Swapping side chains on a nanobody against a VRR-NUC domain protein

The target is a VRR-NUC domain-containing protein from Oxalobacteraceae: MKRHDCMPPPKEHEIQATFIYWVRLAEKTDWRLRLLFAVPNAGKRTRAEAAWMLAEGLRAGVPDIMLPFPSGPFVGLAIEFKRPGETTSEKQDDYITLLVDAGWLVVICTDSEAAVRTVQDYLRQEK

The starting nanobody, numbered sequentially along its chain, is: QVQLVESGGGVVQTGDSLMLSCTVSGHSVSRLVVGWFRQTPRKQREFVAAITNLGDETIYGNSVKGRFTVSRDNAKNMVYLRMNSLKPEDTAVYFCAVSYVVTDDLDDPKNYNYWGQGTQVTVSS

Here is the predicted structure of the unmutated complex.
């Protein structure tokens, strides 16, 4: 269903879920998309749970979506979802810098259609 | 450390063409989004154009669309802004800027990590 012209902007997790729905359909005909995964950056946690996740290697600032498949001049694609008008945090900027230096393309998307287009454009690049 | 140096500014007449250059050092321009902005004393910094690192997609501000062209030369690590059909309203200090990320909001200066010092373009009537 197409969204209505006057609908309020969806929450970040709704944008991501809609995008993932598309990915699950598209991966049936494009095996490269089966490599795409989400990083569990969101959700309420107790202080103990947060500490435990950090101890197990969770890292602040990692983008929401990772696609570790090379295309064009890049070794992988990362997508960060943001509501319109929001900017990246300092921790996100720090990690994004490392990804870019390592050869990743990083894209910030404010709606699921932009994310779909990003993946399609990424995978169409010449080697 | 990324550094940006604009060049090619000057005084020209209405209707003339001018090409600005942005030399990038400290990082490969092929992996960056490059934007052009301009500033007059009485107004906020205005988005002019950008070229992305995904498929070399270009985006233009409404006031320059059809007259200006942004392009990239990865071998020289440079970005260009070709300005045609210049008008007195195009008079400004022009800045190049780079971003590590592609966003829908490339017209927002806050999304750019590094900025050049600017080059003056003056269009006489």
């Amino acid at each position: 269903m197409k969204r209505h012209d006057c609908m309020p902007p969806p929450k970040e997790h709704e944008i991501q879920a809609t995008f993932i729905y598309w990915v699950r359909l598209a991966e049936k005909t494009d095996w490269r998309l089966r490599l795409l995964f989400a990083v569990p950056n969101a959700g309420k946690r107790t202080r103990a749970e947060a500490a435990w996740m950090l101890a197990e290697g969770l890292r602040a600032g990692v983008p929401d979506i990772m696609l570790p498949f090379p295309s064009g001049p890049f070794v992988g694609l990362a997508i960060e979802f943001k509501r319109p008008g929001e900017t990246t945090s300092e921790k996100q900027d720090d990690y994004i810098t490392l990804l870019v230096d390592a050869g990743w393309l990083v894209v910030i998307c404010t709606d699921s259609e932009a994310a779909v287009r990003t993946v399609q454009d990424y995978l169409r690049q010449e080697k | 450390q990324v550094q940006l140096v604009e060049s090619g500014g000057g005084v020209v007449q209405t209707g003339d063409s001018l090409m600005l250059s942005c030399t990038v050092s400290g990082h490969s321009v092929s992996r960056l989004v490059v934007g052009w902005f301009r500033q007059t004393p009485r107004k906020q910094r205005e988005f002019v154009a950008a070229i992305t690192n995904l498929g070399d997609e270009t985006i233009y501000g409404n006031s320059v669309k059809g007259r200006f062209t942004v392009s990239r030369d990865n071998a020289k690590n440079m970005v260009y802004l070709r300005m045609n059909s210049l008008k007195p309203e195009d008079t400004a200090v022009y800045f190049c800027a780079v971003s590590y990320v592609v966003t829908d909001d490339l017209d927002d200066p806050k999304n750019y990590n590094y900025w050049g010092q600017g080059t003056q373009v003056t269009v006489s009537s």

Every structure and outcome here is computed, with effects on binding inferred from predicted complexes and never measured.

What happens with N53F and T103M together? The nanobody's N53, in CDR2, rests against target F74, while its T103, in CDR3, grazes target I108. The variant ranks worse than the starting design. No reliable complex is predicted, so there are no contacts to show which larger side chain is responsible.

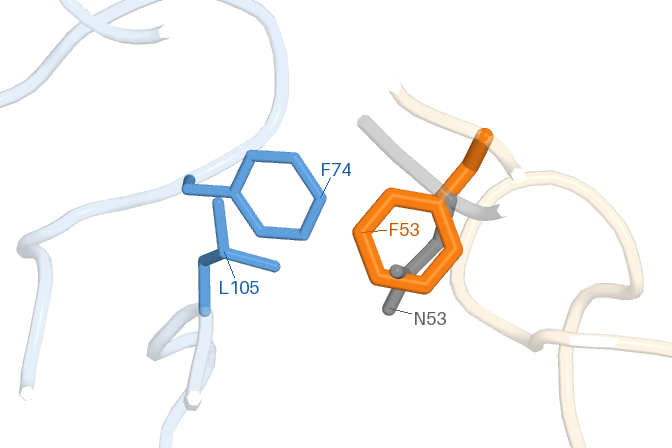
N53F near target F74 and L105, with the old side chain in gray, the new one in orange and target residues in blue. Dashes in these pictures mark polar contacts in a single prediction; the discussion ignores those that don't recur across predictions.

How does Y100I fare? The nanobody's Y100, in CDR3, lies against T97 and V100 on a target helix. This swap scores below the starting design and leaves the binding position uncertain. Isoleucine is shorter and branches near the backbone, so it may cover that surface poorly.

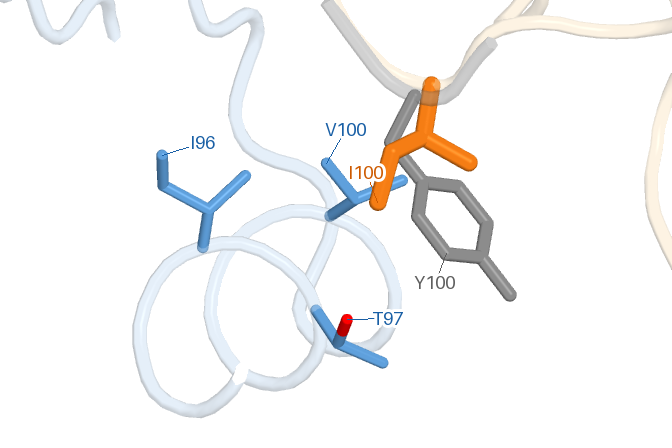
Y100I beside target I96, T97 and V100.

What about Y100M with V102S? Alongside Y100's helix contacts, the nanobody's V102 forms backbone hydrogen bonds with target V106 and I108 and touches V107. The ranking is about unchanged, and neither swap is kept. Methionine retains only target V100, serine preserves all of valine's contacts, and the nanobody's E57 ends up near the like-charged target D121. Serine is probably tolerated because pairing with the target strand uses backbone atoms.

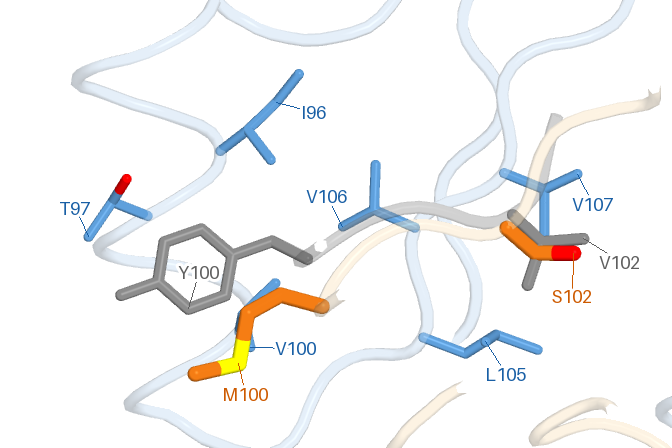
V102S and Y100M with target T97, V100, V106 and V107.

How do Y100N and V101G do? Next to Y100, the nanobody's V101 sits against target I96, V106 and I108. The pair ranks worse, with no dependable placement on the target. Both swaps remove nonpolar surface and glycine may loosen the loop, but their effects cannot be separated.

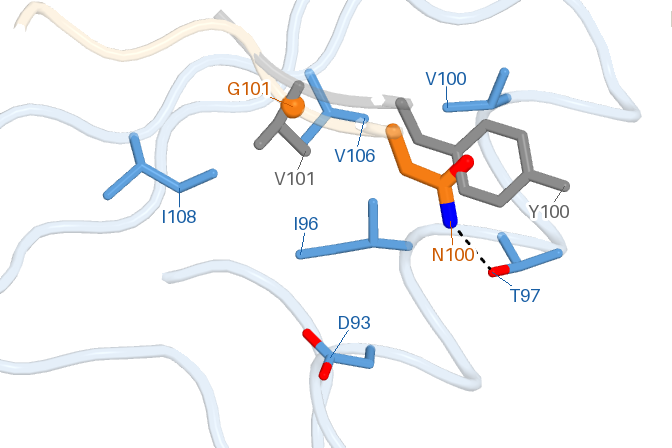
Y100N and V101G with target I96, T97, V100, V106 and I108.

And V101M with T103V? The nanobody's V101 occupies that same hydrophobic patch, and its T103 only skims target I108. Again the variant scores below the starting design, and the predicted arrangement is unreliable. Methionine might be too long for the space, though the second swap could also matter.

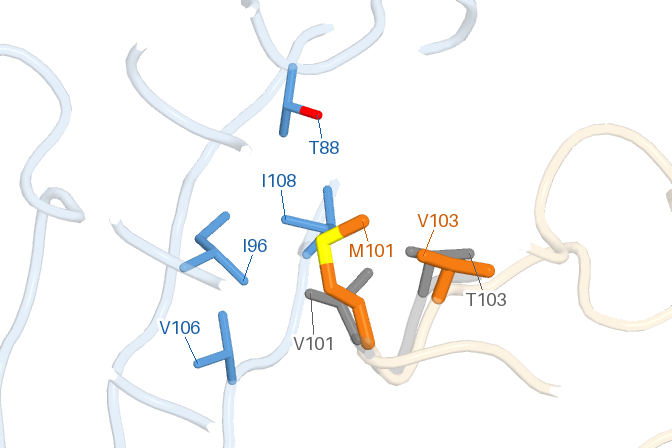
V101M and T103V near target I96, V106 and I108.

What does L54N do? The nanobody's L54, in CDR2, nestles against target L105, D121 and Y122. Asparagine ranks worse and gives no trustworthy complex. It is similar in size to leucine but polar, which suggests that this spot favors a hydrophobic side chain.

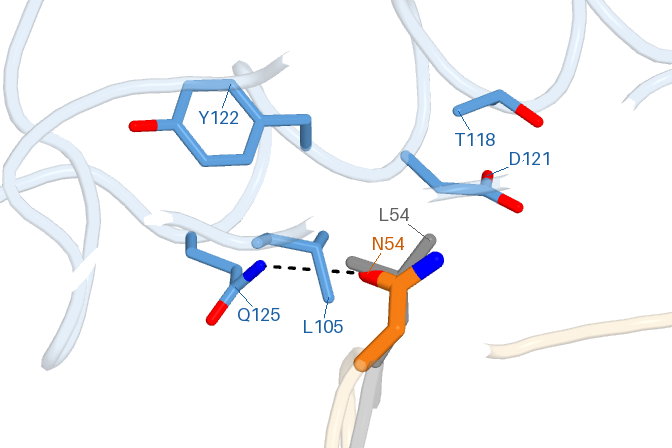
L54N facing target L105, D121 and Y122.

How about L54F, which replaces the same leucine beside target L105, D121 and Y122? It scores above the starting design and becomes the working design. The ring keeps those neighbors and reaches target Q125, although the nanobody's N53 leaves target F74 and its D104 loses a hydrogen bond to target T110. A broader nonpolar face probably fills the site more fully.

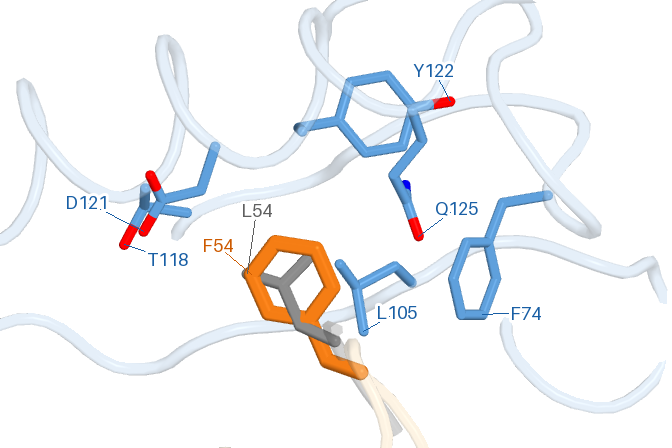
L54F among target F74, L105, D121, Y122 and Q125.

What comes of H27N with V101A? The nanobody's H27, in CDR1, hydrogen-bonds to target D101, and its V101 touches target I96, V106 and I108. This variant ranks better, so both swaps join F54 in the working design. Asparagine maintains the hydrogen bond, while alanine gives up I96 and keeps the other two. A smaller residue may let CDR3 settle against the strand, but the contacts do not explain the gain or assign it to either swap.

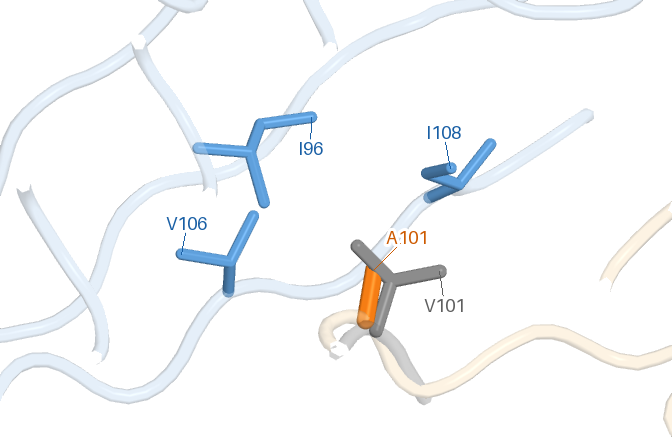
V101A beside target I96, V106 and I108.

Where does Y100Q land? The nanobody's tyrosine still spans target T97 and V100. The variant falls below the working design. Glutamine touches T97 and hydrogen-bonds to it, but loses target V100. The methionine tried earlier kept that valine, so covering it may matter more than adding a polar bond.

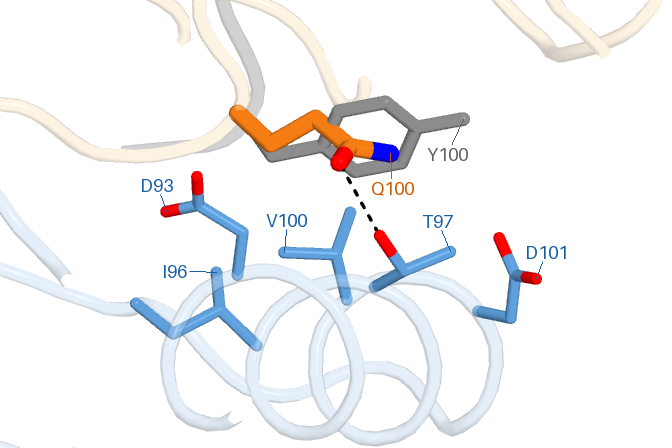
Y100Q with target T97, V100 and D101.

What if F54L and A101V restore two original residues? The nanobody's F54 contacts target L105, D121, Y122 and Q125, and its A101 contacts V106 and I108. The result ranks far worse. Leucine lacks the Y122 contact, even as valine regains target I96 and the nanobody's N53 returns to target F74. Losing the ring probably contributes, given the earlier single swap at 54, but valine's share is unknown.

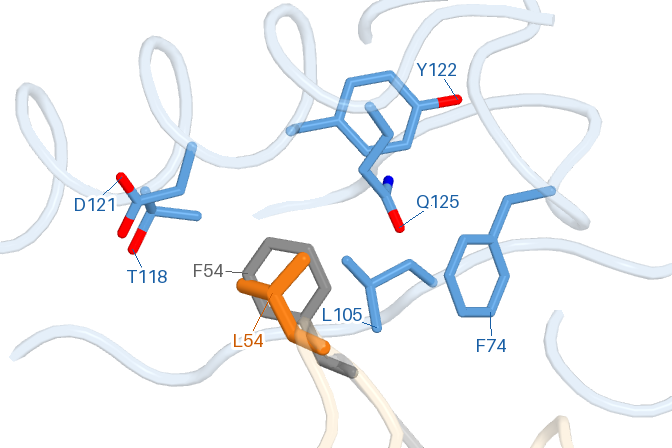
F54L near target L105, D121, Y122 and Q125.

How do F54Y and D104R compare? The nanobody's F54 lies in its site by target L105 and Y122, and its D104, in CDR3, sits near target D111, another negative charge. This pair scores far below the working design. Tyrosine keeps the ring's contacts and adds hydrogen bonds to the backbone of target D121 and Y122, while arginine hydrogen-bonds to target T110. These contacts look favorable and leave the drop unexplained.

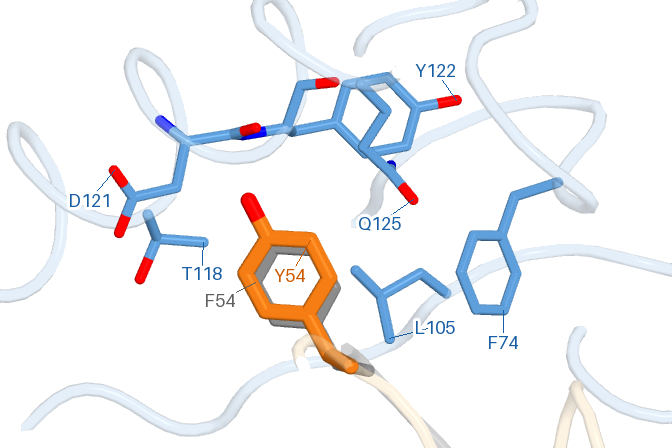
F54Y with target L105, D121, Y122 and Q125.

What is the effect of N27H with V102W? The nanobody's N27 hydrogen-bonds to target D101, and its V102 pairs with the target strand beside V107. The ranking is far worse. Histidine keeps the bond and adds contact with target V100 and D101, tryptophan preserves the pairing, and the nanobody's D104 is no longer close to target D111. No lost favorable contact accounts for this, though tryptophan may be too bulky beside the strand.

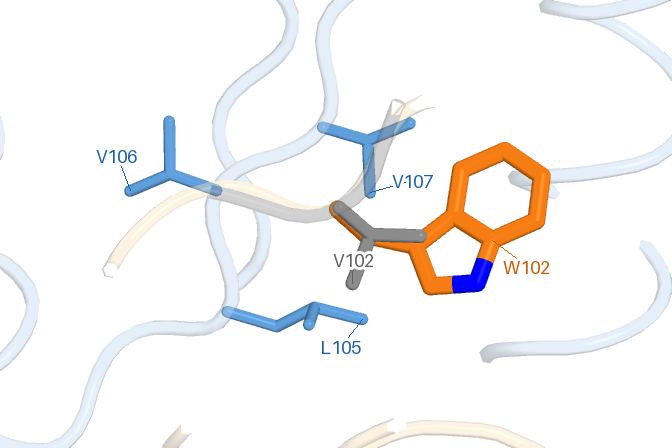
V102W alongside target L105, V106 and V107.

What about L32V and A101P? The nanobody's L32, in CDR1, has no consistent target contact, while its A101 meets target V106 and I108. Together they score far below the working design. Valine just brushes target V100, proline keeps alanine's neighbors, and the nanobody's D104 again parts from target D111. The contacts offer little explanation, but proline could strain the backbone next to the strand pairing, or the swap at 32 could reshape CDR1.

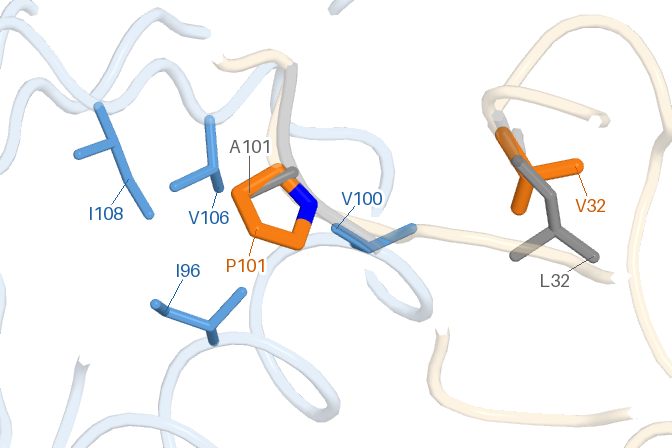
A101P and L32V with target V100, V106 and I108.

How does R31K do alongside V102L? The nanobody's R31, in CDR1, now leans on target V100, and its V102 holds the strand pairing and touches target V107. The variant ranks better, and both swaps are carried forward. Lysine keeps V100 and adds a hydrogen bond to the backbone of target D101. Leucine retains valine's contacts, and the nanobody's F54 now also reaches target F74. The added bond or a closer fit could explain the gain, though neither swap is tested alone.

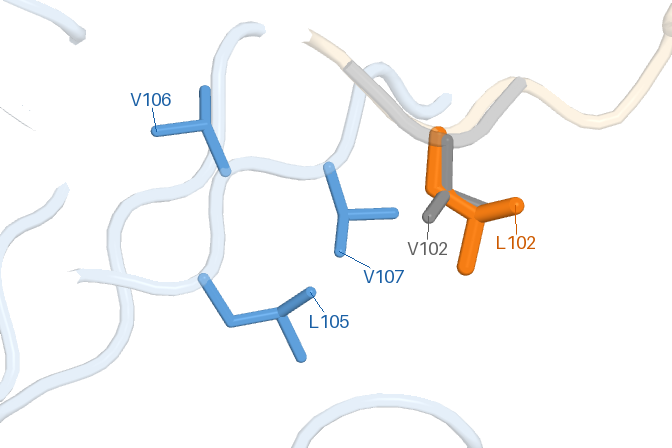
V102L next to target L105, V106 and V107.

What happens with F54S and T103I? The nanobody's F54 touches target F74, L105, D121, Y122 and Q125, and its T103 now rests against target I108. This variant ranks far worse than the working design. Serine reaches only F74 and L105, while isoleucine keeps I108. The largely emptied site at 54 is the likelier cause, although the swaps come together.

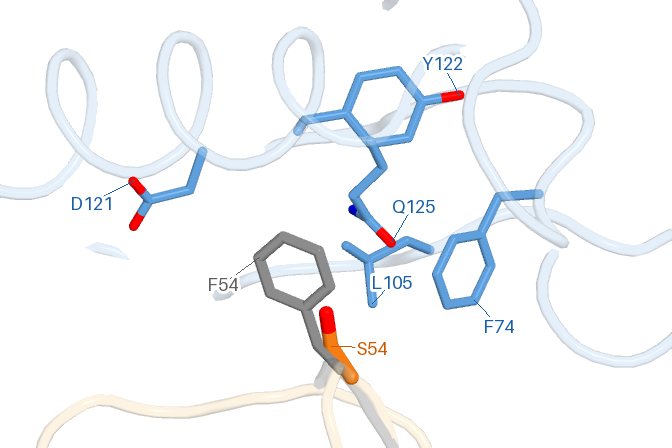
F54S among target F74, L105, D121, Y122 and Q125.

And F54M with N111Y? The nanobody's F54 fills that same site, while its N111, in CDR3, makes faint contact with target T87. The pair scores below the working design. Methionine loses target D121 and Y122. Tyrosine lies against T87 and hydrogen-bonds to the backbone of target E86. The nanobody's D104 trades its proximity to target D111 for a salt bridge with target R117, and its K110 bonds to the backbone of target G85. These additions may be too little to offset losing the ring.

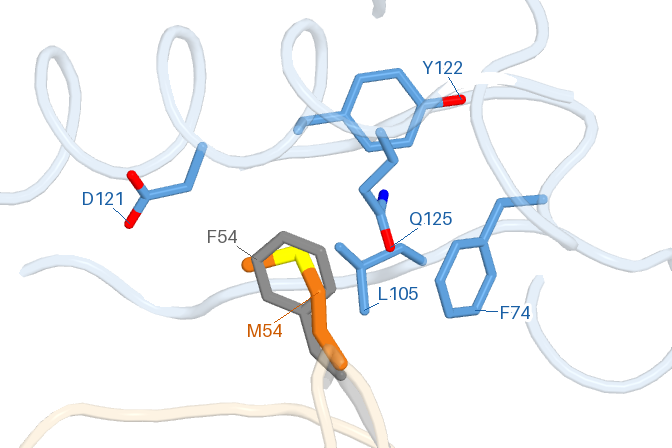
F54M with target F74, L105, D121, Y122 and Q125.

How do N27H and F54L fare together? The nanobody's N27 bonds to target D101, and its F54 spans the site from target F74 to Q125. They rank worse. Histidine keeps the bond, but leucine loses target F74 and Y122, and the nanobody's K31 loses both of its contacts. This fits a role for the ring in seating the nanobody, though histidine could also be disturbing CDR1.

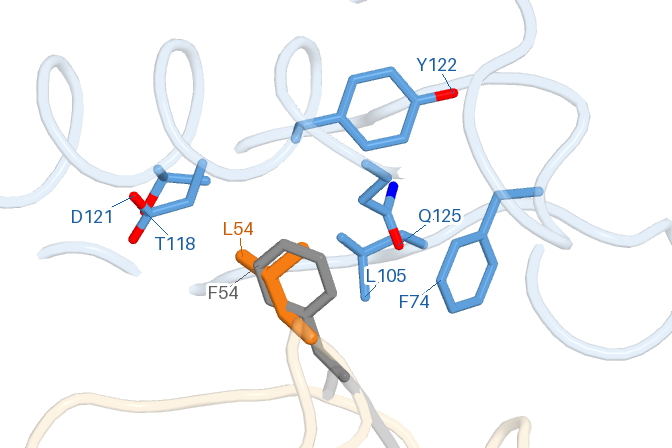
F54L beside target F74, L105, D121, Y122 and Q125.

The best design overall carries H27N, R31K, L54F, V101A and V102L. It ranks far better than the start, with moderate confidence in its predicted interface. Its sequence is: QVQLVESGGGVVQTGDSLMLSCTVSGNSVSKLVVGWFRQTPRKQREFVAAITNFGDETIYGNSVKGRFTVSRDNAKNMVYLRMNSLKPEDTAVYFCAVSYALTDDLDDPKNYNYWGQGTQVTVSS

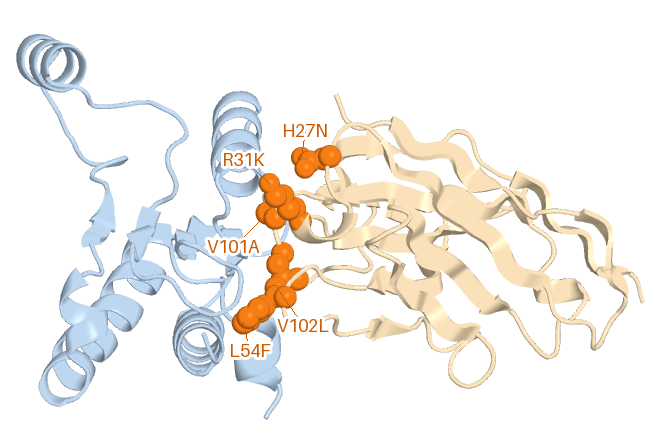
The final complex, with the target in pale blue, the nanobody in pale orange and side chains that differ from the start as orange spheres.

The predictions favor phenylalanine at nanobody position 54, against target F74, L105, D121, Y122 and Q125, and this is the only gain traced to a single swap. They also favor CDR3 pairing its backbone at 102 with target V106 and I108. The best design has a medium-sized leucine there, a small alanine at 101 and a threonine at 103 touching I108. Nanobody position 100 appears to need a long, largely nonpolar side chain covering target V100, such as tyrosine. In CDR1, the preferred combination has asparagine at 27 and lysine at 31, both hydrogen-bonding to target D101.

The predictions disfavor small or polar residues at 54, and isoleucine or glutamine at 100. Tyrosine at 54, glycine, methionine or proline at 101, tryptophan at 102 and arginine at 104 also warrant caution, though each is seen only with another swap. Extra hydrogen bonds or relief of a like-charge pairing do not by themselves promise stronger predicted binding to this target.